# Designing a Minibinder against an EthD Domain-Containing Protein from Mycena

The target is an EthD domain-containing protein from Mycena.

Target sequence: MSSSPPTRMIGVHKAPANLSREELEKKYRILANAFTSLPVVQKHGLTYEVCFANPTFDDQIRAINLAPSDATVIAIFETTSHEALMEILHLLFLERLLTNAELQIMTDPAFRKVMEGGDFLDRGIGGTFAVDVLSLILIDK

Starting minibinder, the first reference: SAFTARVMGIIGDVMLEMQKALKKYGDDKEKFMDALKKEFKVLLEGLSKEGFSKDVTKVAMRKMIRILLENNPDAPVKLSDEDIDEILRSGDN

The two are predicted to dock like this:
């Protein structure tokens, strides 16, 4: 049983300019399906969401002294606790380590799909980080 | 990173000892399994110091055993999934 609050891992990326929105969505569905099919993710994961930048509002955002981000995609994965996220991250690290050419060449196909499924992203922009969630207000309509 | 180097070192050292055990005990299943139980406890201790859970370490050890055996298909010893489960259960006490 988890002893800490739900935790989110957030990837902030810039999608390649040569992909249409429709193709990008298709690639993210493939990546999300591969990731969420991992047993450790089935055990601990709550949601996997992808947000695409919508520049329609950029002028209005600037007009109130806020800066629109250069990121074009935000992927949000939520887990039940800090311990759950750490377990997932440790398993992904070990899977990557154990596919090192010096130790082993054979790769779990499910893990391989996850690692290869994200190859379309320029992950050098924005970064990936984990957050604690503080839900201050629910606006009831 | 220093964390990555430490974990690679722990895993590499255990893999090396498992390879030596296979060479030494490759036709003696009981002694081979005893050697792997010893190395699993070394892996548990090493990875626990780096923050890894026992469950995650069991997953790693299972993969390391499978890698070892698949890289040595001519070895006389064969381990079933039940044999591997026994090795991993030895870390529960």
């Amino acid at each position: 049983m988890s002893s800490s609050p739900p935790t989110r891992m957030i990837g902030v990326h810039k999608a390649p300019a040569n992909l249409s929105r429709e193709e990008l969505e298709k690639k993210y569905r493939i990546l999300a399906n591969a990731f969420t099919s991992l047993p450790v993710v089935q055990k601990h994961g709550l949601t996997y969401e992808v947000c695409f930048a919508n520049p329609t509002f950029d002028d209005q955002i600037r007009a109130i002294n806020l800066a629109p981000s250069d990121a074009t995609v935000i992927a949000i994965f939520e887990t039940t606790s800090h311990e759950a996220l750490m377990e997932i991250l440790h398993l992904l690290f070990l899977e990557r380590l154990l596919t090192n050419a010096e130790l082993q060449i054979m790769t779990d196909p499910a893990f391989r799909k996850v690692m290869e499924g994200g190859d379309f992203l320029d992950r050098g922009i924005g970064g990936t980080f984990a957050v604690d969630v503080l839900s201050l207000i629910l606006i009831d309509k | 990173s220093a964390f990555t180097a430490r974990v690679m070192g722990i895993i590499g050292d255990v893999m090396l000892e498992m390879q030596k055990a296979l060479k030494k005990y490759g036709d003696d299943k009981e002694k081979f399994m005893d050697a792997l139980k010893k190395e699993f406890k070394v892996l548990l201790e090493g990875l626990s110091k780096e923050g890894f859970s026992k469950d995650v370490t069991k997953v790693a050890m299972r993969k390391m055993i499978r890698i070892l055996l698949e890289n040595n298909p001519d070895a006389p010893v064969k381990l079933s999934d039940e044999d591997i489960d026994e090795i991993l259960r030895s870390g529960d006490n």

Nothing here was measured in a laboratory: the structures, and the effect given for every mutation, are computed predictions.

## 1. Met8 to Phe, Gly51 to Ile

The first mutant carried Met8 to Phe in the binder's helix 1 and Gly51 to Ile in the loop before helix 3. By the model, it was about as likely to bind as the reference, which therefore stayed in place. Phe8 rested on the target's Leu97 just as Met8 had, and position 51 still made only light contact with His90. One nonpolar side chain probably served as well as another against Leu97.

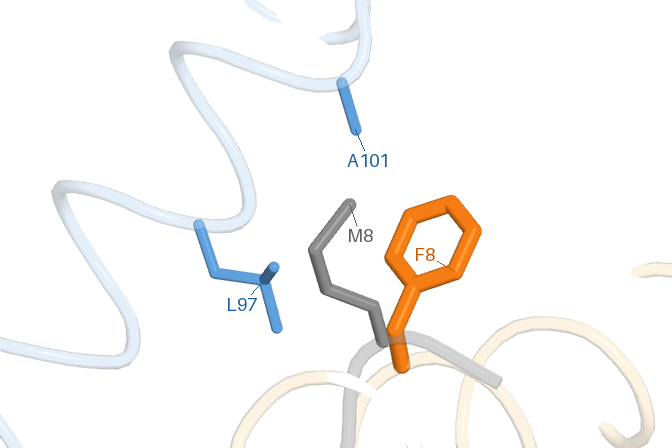
Met8 to Phe, with the old side chain in gray, the new one in orange, and target residues Leu97 and Ala101 in blue. Dashes in these pictures mark polar contacts in a single prediction; the text follows the consensus of the predictions, so the two can differ.

## 2. Phe52 to Tyr, Met64 to Phe, Ile67 to Met

Here one mutation fell in the loop, Phe52 to Tyr, and two in helix 3, Met64 to Phe and Ile67 to Met. The mutant was much less likely to bind, by the model, and the reference was kept. Phe52 had been in contact with the target's His90, Phe93 and Leu94, and Ile67 with Leu98 and Leu103, while Met64 only grazed Leu98. The mutant's own placement was too uncertain to read. Tyrosine's added hydroxyl may have suited the nonpolar Phe93 and Leu94 poorly, but the three mutations were not separated.

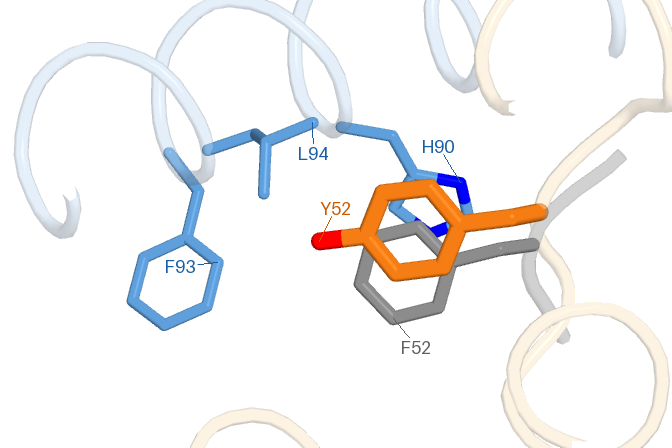
Phe52 to Tyr, shown with target residues His90, Phe93 and Leu94.

## 3. Val7 to Tyr, Ile11 to Asn, Phe52 to Asp

This mutant combined Val7 to Tyr and Ile11 to Asn, both in helix 1, with Phe52 to Asp in the loop. It was expected to reduce affinity greatly, and was set aside. In the reference, Val7 lay against Phe93, Ile11 lightly touched Leu94, Leu97 and Leu98, and Phe52 covered His90, Phe93 and Leu94. No reliable pose showed what replaced those contacts. A likely reason is that Asn and Asp brought polarity and charge to a largely nonpolar area.

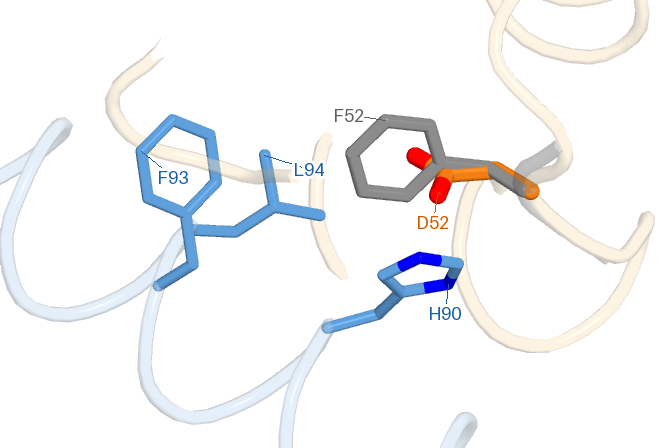
Phe52 to Asp, with the mutant laid onto the earlier design's pose, beside target residues His90, Phe93 and Leu94.

## 4. Ser53 to Arg, Val56 to Ser

Next came Ser53 to Arg in the loop and Val56 to Ser in helix 3. The mutant was less likely to bind, by the model, so neither mutation was carried forward. Val56 had contacted the target's Glu87, His90 and Leu91; Ser53 had only brushed Glu87. The new contacts could not be modelled with confidence. Serine is smaller and more polar than valine, which may have weakened the contact with Leu91, though Arg53 could equally have been at fault.

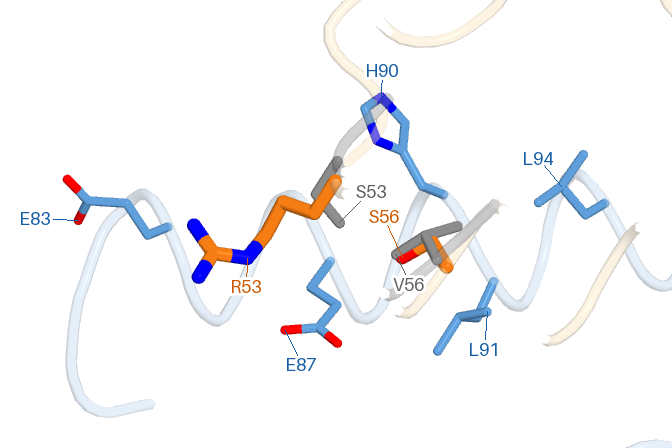
Val56 to Ser and Ser53 to Arg, with target residues Glu83, Glu87, His90, Leu91 and Leu94.

## 5. Met8 to Phe, Phe52 to Leu, Ile67 to Met

Met8 to Phe returned, now joined by Phe52 to Leu and Ile67 to Met. Predicted binding was essentially unchanged, and the reference stood. Phe8 kept Leu97 and added Leu103. Leu52 held on to His90 but gave up Phe93 and Leu94, while Met67 exchanged Leu98 and Leu103 for Gln104 and Ile105. All three replacements were nonpolar, which may be why the mutant tolerated the reshuffling.

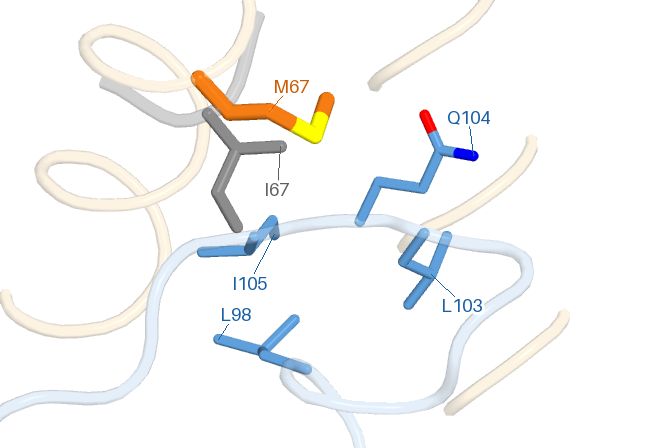
Ile67 to Met, with target residues Leu98, Leu103, Gln104 and Ile105.

## 6. Phe52 to Tyr, Glu70 to Gln

In this mutant, Phe52 to Tyr was paired with Glu70 to Gln, near the end of helix 3. It was expected to reduce affinity, and the reference remained. Phe52 had its contacts with His90, Phe93 and Leu94, and Glu70 lay against Met106; the model gave no dependable view of their replacements. The hydroxyl of Tyr52 beside nonpolar residues is again a possible cause, but Gln70 cannot be cleared.

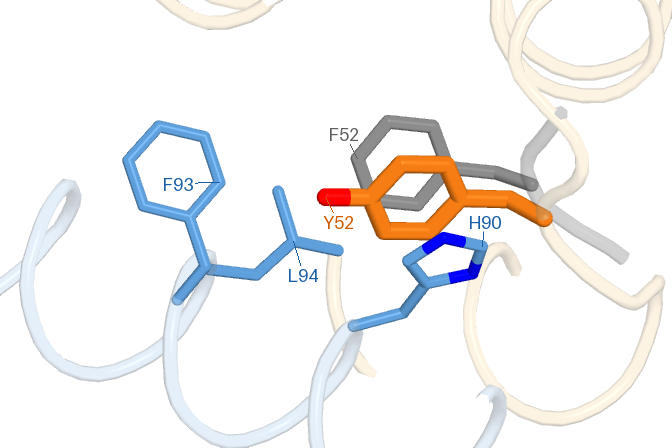
Phe52 to Tyr, drawn with target residues His90, Phe93 and Leu94.

## 7. Val7 to Ala, Phe52 to Gln, Ala60 to Ser

Three positions changed: Val7 to Ala in helix 1, Phe52 to Gln in the loop and Ala60 to Ser in helix 3. By the model, this mutant was far less likely to bind, and it was dropped. Val7 had contacted Phe93, Phe52 had contacted His90, Phe93 and Leu94, and Ala60 had lightly touched Leu94 and Leu98. The mutant's pose was not trustworthy. Each mutation reduced nonpolar surface, which probably hurt, but their shares are unknown.

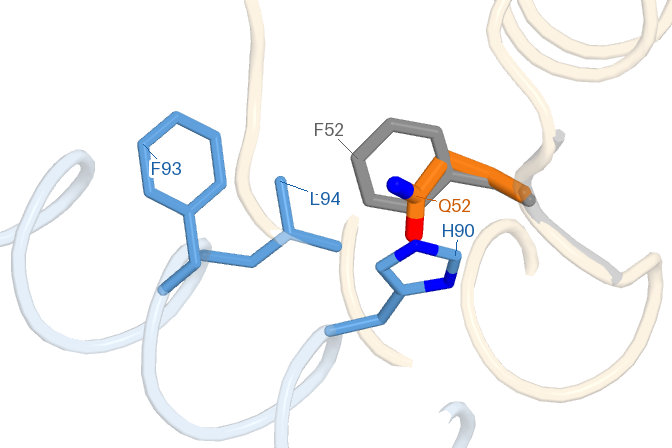
Phe52 to Gln, with the mutant laid onto the earlier design's pose, near target residues His90, Phe93 and Leu94.

## 8. Ile11 to Leu, Ile67 to Met

The mutant carried Ile11 to Leu in helix 1 and Ile67 to Met in helix 3. It matched the reference in predicted binding, and did not replace it. Leu11 settled against Leu97 and Leu103, where Ile11 had made only light contacts. Met67 kept Leu98 but lost Leu103, and neighboring Met64 gained Leu98. Swapping one nonpolar side chain for another of similar size would be expected to matter little.

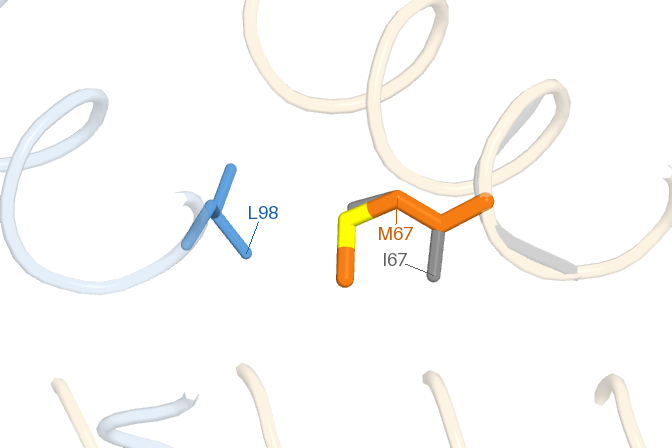
Ile67 to Met, with the old binder laid onto the new pose, and target residue Leu98.

## 9. Met64 to Phe, Glu70 to Tyr

Both mutations lay in helix 3: Met64 to Phe and Glu70 to Tyr. The mutant was more likely to bind, by the model, and became the new reference. Phe64 contacted Leu94, whereas Met64 had just touched Leu98. Tyr70 stayed on Met106, and the unchanged Lys63 gained a hydrogen bond to that residue's backbone. Phe52 lost Leu94 and Ile67 lost Leu98. An aromatic side chain may suit Met106 better than a charged one, though the two mutations were not tested apart.

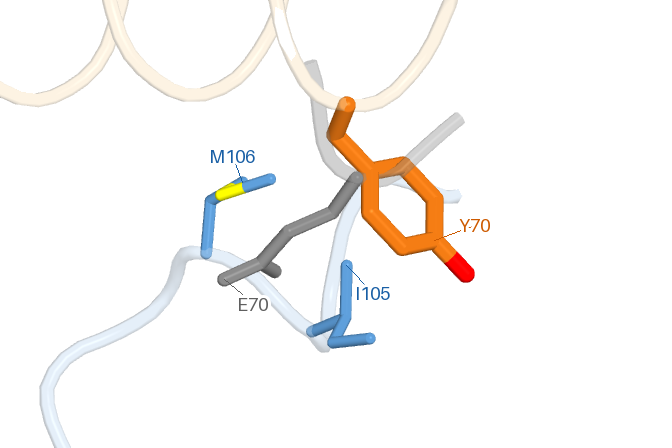
Glu70 to Tyr, with target residues Ile105 and Met106.

## 10. Met8 to Glu, Lys63 to Tyr

On the new reference, Met8 to Glu in helix 1 was combined with Lys63 to Tyr in helix 3. This was expected to reduce affinity, so the reference held. Lys63 had formed a salt bridge with the target's Glu95 and a hydrogen bond to the backbone of Met106. Tyr63 instead made hydrogen bonds to Glu95 and to the backbone of Asp108, touched Thr107, and kept Leu94 and Leu98. Glu8 still lay on Leu97. With so much replaced, the contacts do not explain the drop.

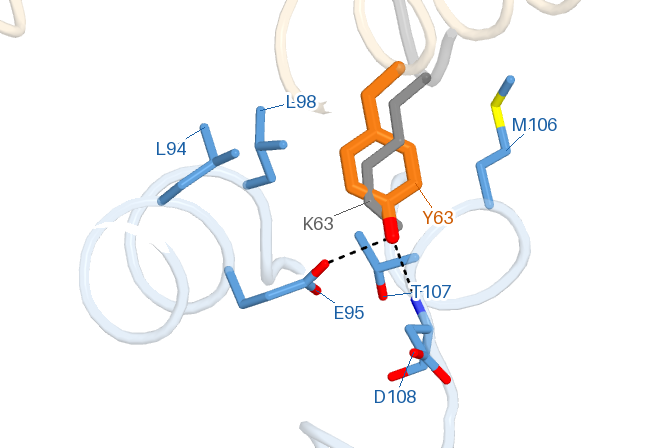
Lys63 to Tyr, with target residues Leu94, Glu95, Leu98, Met106, Thr107 and Asp108.

## 11. Val56 to Met, Phe64 to His

This mutant changed two helix 3 residues, Val56 to Met and Phe64 to His. Its predicted binding was much weaker, and neither mutation was kept. Val56 had contacted Glu87, His90 and Leu91, and Phe64 had contacted Leu94. The new arrangement could not be placed confidently. Histidine is more polar than phenylalanine and may have been a poor partner for Leu94, but the effect of Met56 was not isolated.

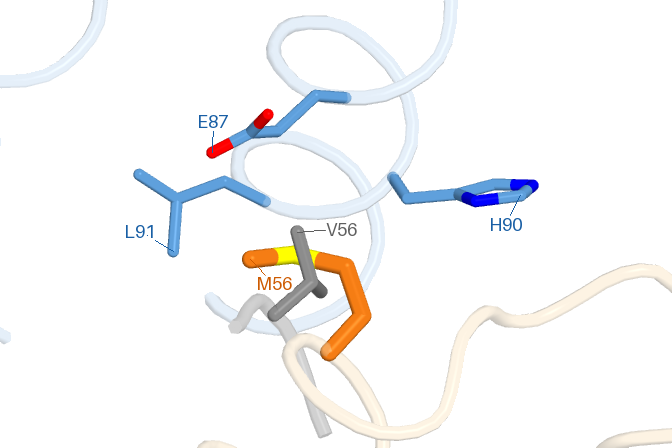
Val56 to Met, with target residues Glu87, His90 and Leu91.

## 12. Lys63 to Tyr, Phe64 to Met, Ile67 to Thr

Three helix 3 mutations came together: Lys63 to Tyr, Phe64 to Met, which restored the starting residue, and Ile67 to Thr. The combination was expected to enhance affinity, and all three entered the reference. Tyr63 gave up the salt bridge with Glu95 but touched Leu98, Thr107 and Asp108 and made a hydrogen bond to the backbone of Asp108. Met64 only grazed Ile105. Thr67 contacted Ile105 and made a hydrogen bond to the backbone of Met106, a bond isoleucine's side chain cannot make. That may have helped, although the credit belongs to the set.

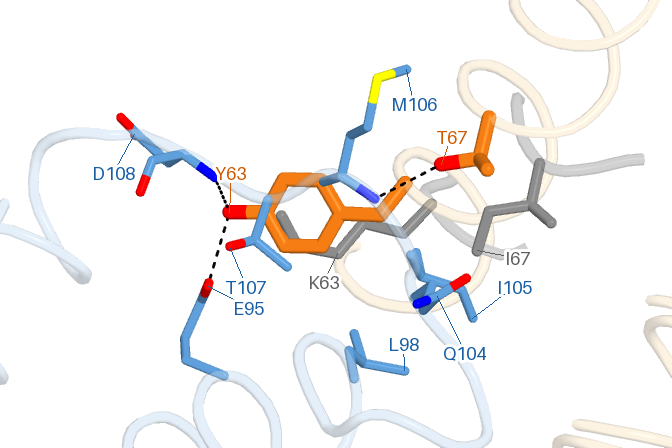
Lys63 to Tyr and Ile67 to Thr, with target residues Glu95, Leu98, Gln104, Ile105, Met106, Thr107 and Asp108.

## 13. Asp55 to Arg, Tyr63 to Arg

Two arginines were introduced in helix 3, Asp55 to Arg and Tyr63 to Arg. By the model, the mutant was less likely to bind, and the reference was unchanged. Arg55 formed a salt bridge with Glu87, where Asp55 had faced a like charge, but it now sat near the target's Lys43. Arg63 formed salt bridges with Glu95 and Asp108 and a hydrogen bond to the backbone of Met106. These contacts look favorable on paper and do not explain the loss.

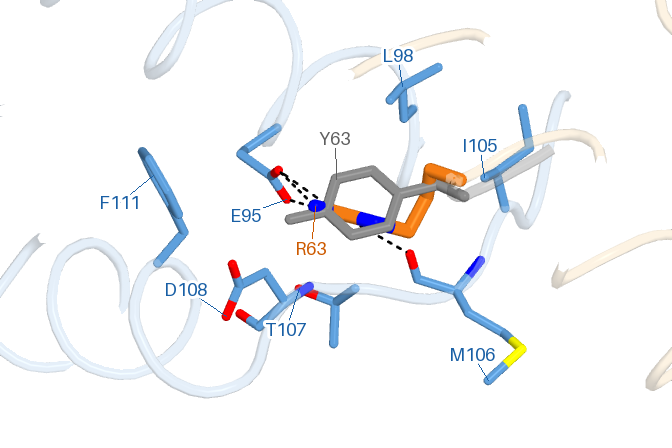
Tyr63 to Arg, with target residues Glu95, Leu98, Ile105, Met106, Thr107, Asp108 and Phe111.

## 14. Met8 to Glu, Tyr63 to Glu

Here glutamate was placed at two positions, Met8 to Glu in helix 1 and Tyr63 to Glu in helix 3. The mutant was more likely to bind, by the model, and both mutations were carried forward. Glu8 kept Leu97 and Leu103 and added Glu102, a like charge. Glu63 kept Thr107 and the hydrogen bond to the backbone of Asp108, lost Leu98, and came near the like-charged Glu95. Like charges normally repel, so the contacts leave this gain unexplained.

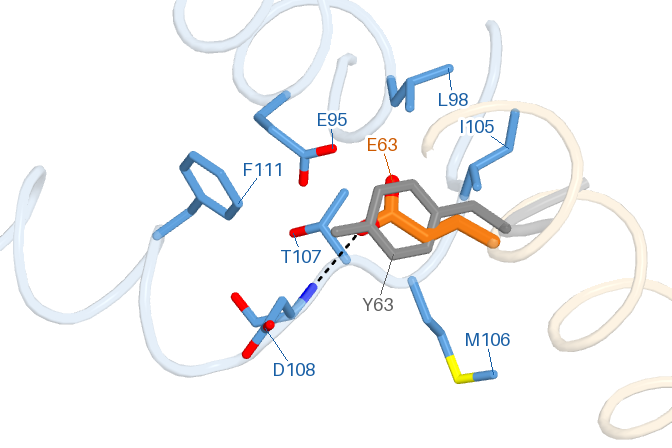
Tyr63 to Glu, with target residues Glu95, Leu98, Ile105, Met106, Thr107, Asp108 and Phe111.

## 15. Phe52 to Ile, Arg66 to Ile

Phe52 to Ile in the loop was tried with Arg66 to Ile in helix 3. No real change in binding was predicted, and the reference was retained. Ile52 kept His90 and Leu94 but lost Phe93; position 66 lightly touched Met106 both before and after. Isoleucine, though smaller than phenylalanine, is also nonpolar, which may explain why it was tolerated.

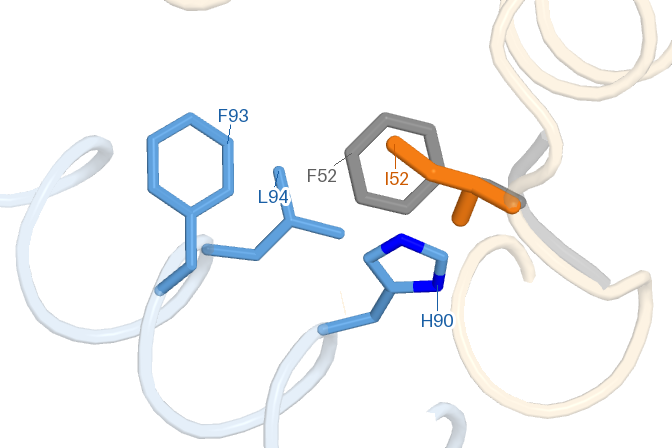
Phe52 to Ile, beside target residues His90, Phe93 and Leu94.

## 16. Val7 to Ile, Phe52 to Lys

The next mutant paired Val7 to Ile in helix 1 with Phe52 to Lys in the loop. It was expected to reduce affinity severely, and was rejected. Val7 had contacted Phe93 and Leu97, and Phe52 its usual His90, Phe93 and Leu94; the mutant gave no pose firm enough to compare. A positive charge placed near Phe93 and Leu94 is the likelier problem, since Val7 to Ile is a mild change.

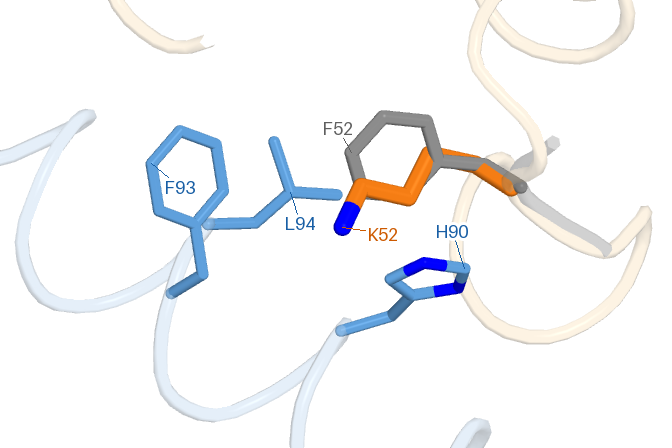
Phe52 to Lys, with the mutant laid onto the earlier design's pose, and target residues His90, Phe93 and Leu94.

## 17. Glu8 to Leu, Phe52 to Thr

Glu8 to Leu in helix 1 was joined by Phe52 to Thr in the loop. The mutant was far less likely to bind, by the model, and the reference stayed. Leu8 kept Leu103 but lost Leu97 and Glu102. Thr52 only grazed His90 and Leu94 and missed Phe93, although the backbone of Gly51 gained a hydrogen bond to His90. Threonine is smaller and more polar than phenylalanine, which probably contributed, but Leu8 may have done so too.

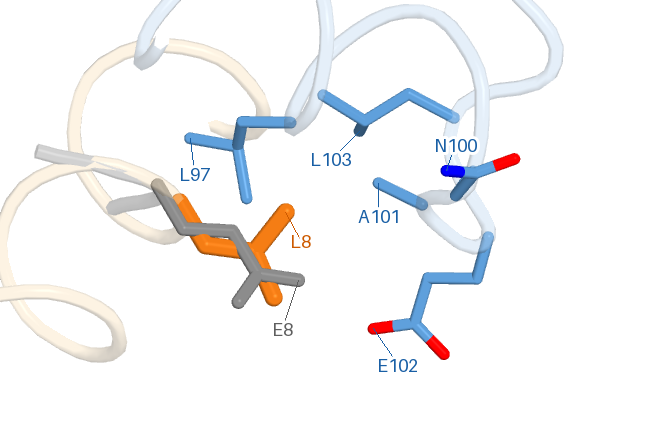
Glu8 to Leu, with target residues Leu97, Asn100, Ala101, Glu102 and Leu103.

## 18. Phe3 to Tyr, Phe52 to Ile, Glu63 to Val

This mutant spanned the interface, with Phe3 to Tyr in helix 1, Phe52 to Ile in the loop and Glu63 to Val in helix 3. Affinity was expected to fall sharply, so nothing was carried forward. Tyr3 stayed on Phe93, while Ile52 kept only His90. Val63 touched Leu98 and Met106 but lost Thr107 and the hydrogen bond to the backbone of Asp108. Glu8 also lost Glu102 and Leu103, while Met15 and Thr67 gained Leu103. Valine's side chain cannot form hydrogen bonds, a possible part of the loss.

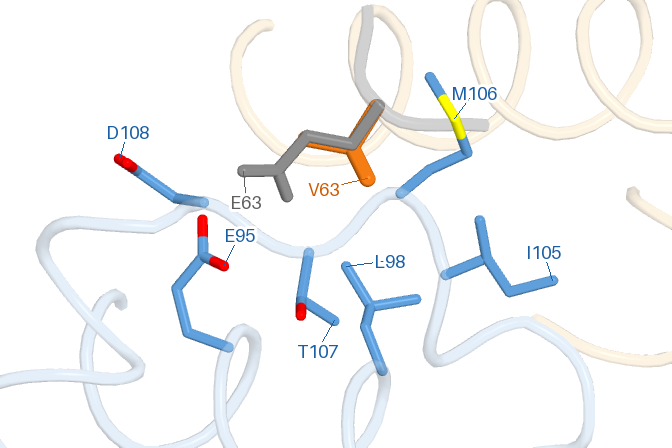
Glu63 to Val, with target residues Glu95, Leu98, Ile105, Met106, Thr107 and Asp108.

## 19. Gly51 to Gln, Ser53 to Arg

Two neighboring loop positions changed, Gly51 to Gln and Ser53 to Arg. The mutant was less likely to bind, by the model, and the reference was kept. Gln51 touched His90 as lightly as Gly51 had. Ser53 had made a hydrogen bond to Glu87, whereas Arg53 merely grazed Glu83 and Glu87. Losing that bond may have mattered, though Gln51 was not tested separately.

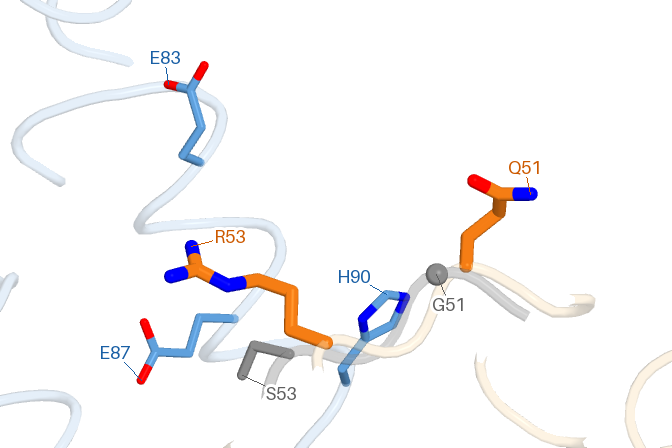
Ser53 to Arg and Gly51 to Gln, with target residues Glu83, Glu87 and His90.

## The final design

The best design overall was the mutant from section 14. It differs from the start by Met8 to Glu, Lys63 to Glu, Ile67 to Thr and Glu70 to Tyr, and was much more likely to bind than the start, by the model.

Final minibinder: SAFTARVEGIIGDVMLEMQKALKKYGDDKEKFMDALKKEFKVLLEGLSKEGFSKDVTKVAMREMIRTLLYNNPDAPVKLSDEDIDEILRSGDN

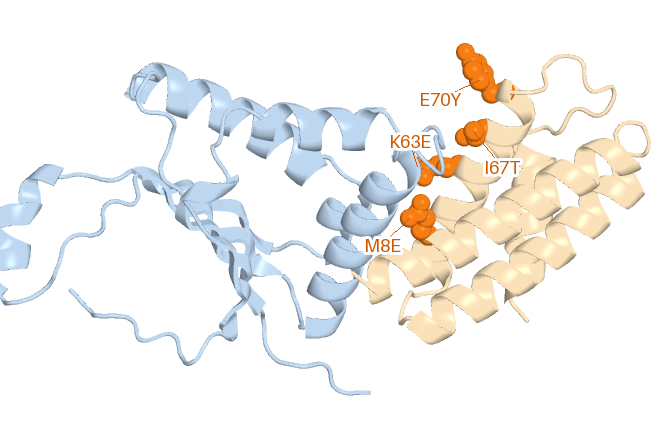
The whole final complex, with the target in pale blue, the binder in pale orange, and the side chains that differ from the start as orange spheres.

## What this target wants from a binder

The predictions favor a nonpolar side chain at binder position 52, facing the target's His90, Phe93 and Leu94. Phe served throughout, and Leu and Ile were each tolerated in one mutant. Tyr, Asp, Gln, Lys and Thr appeared only in losing mutants, always with other mutations, so polar or charged residues there are best avoided.

Nearby, Phe3, Val7 and Val56 also supply nonpolar contacts. Every mutant that altered them lost, but never through that mutation alone, so keeping them is the cautious choice. Ser53 also looks worth keeping, since Arg there lost in both pairings.

Along helix 3, the predictions favor Tyr70 against Met106 and Thr67 beside Ile105, within the combinations tested. Position 64 accepted Met or Phe, while His appeared only in a mutant that lost badly. At position 63, Glu, with its hydrogen bond to the backbone of Asp108, belongs to the best design; Arg and Val came with losses.

Position 8 is less clear. Glu appeared in one losing mutant and in the best one, so its value probably depends on its surroundings. Charge matching alone was a poor guide: new salt bridges accompanied a loss, and nearby like charges accompanied a gain.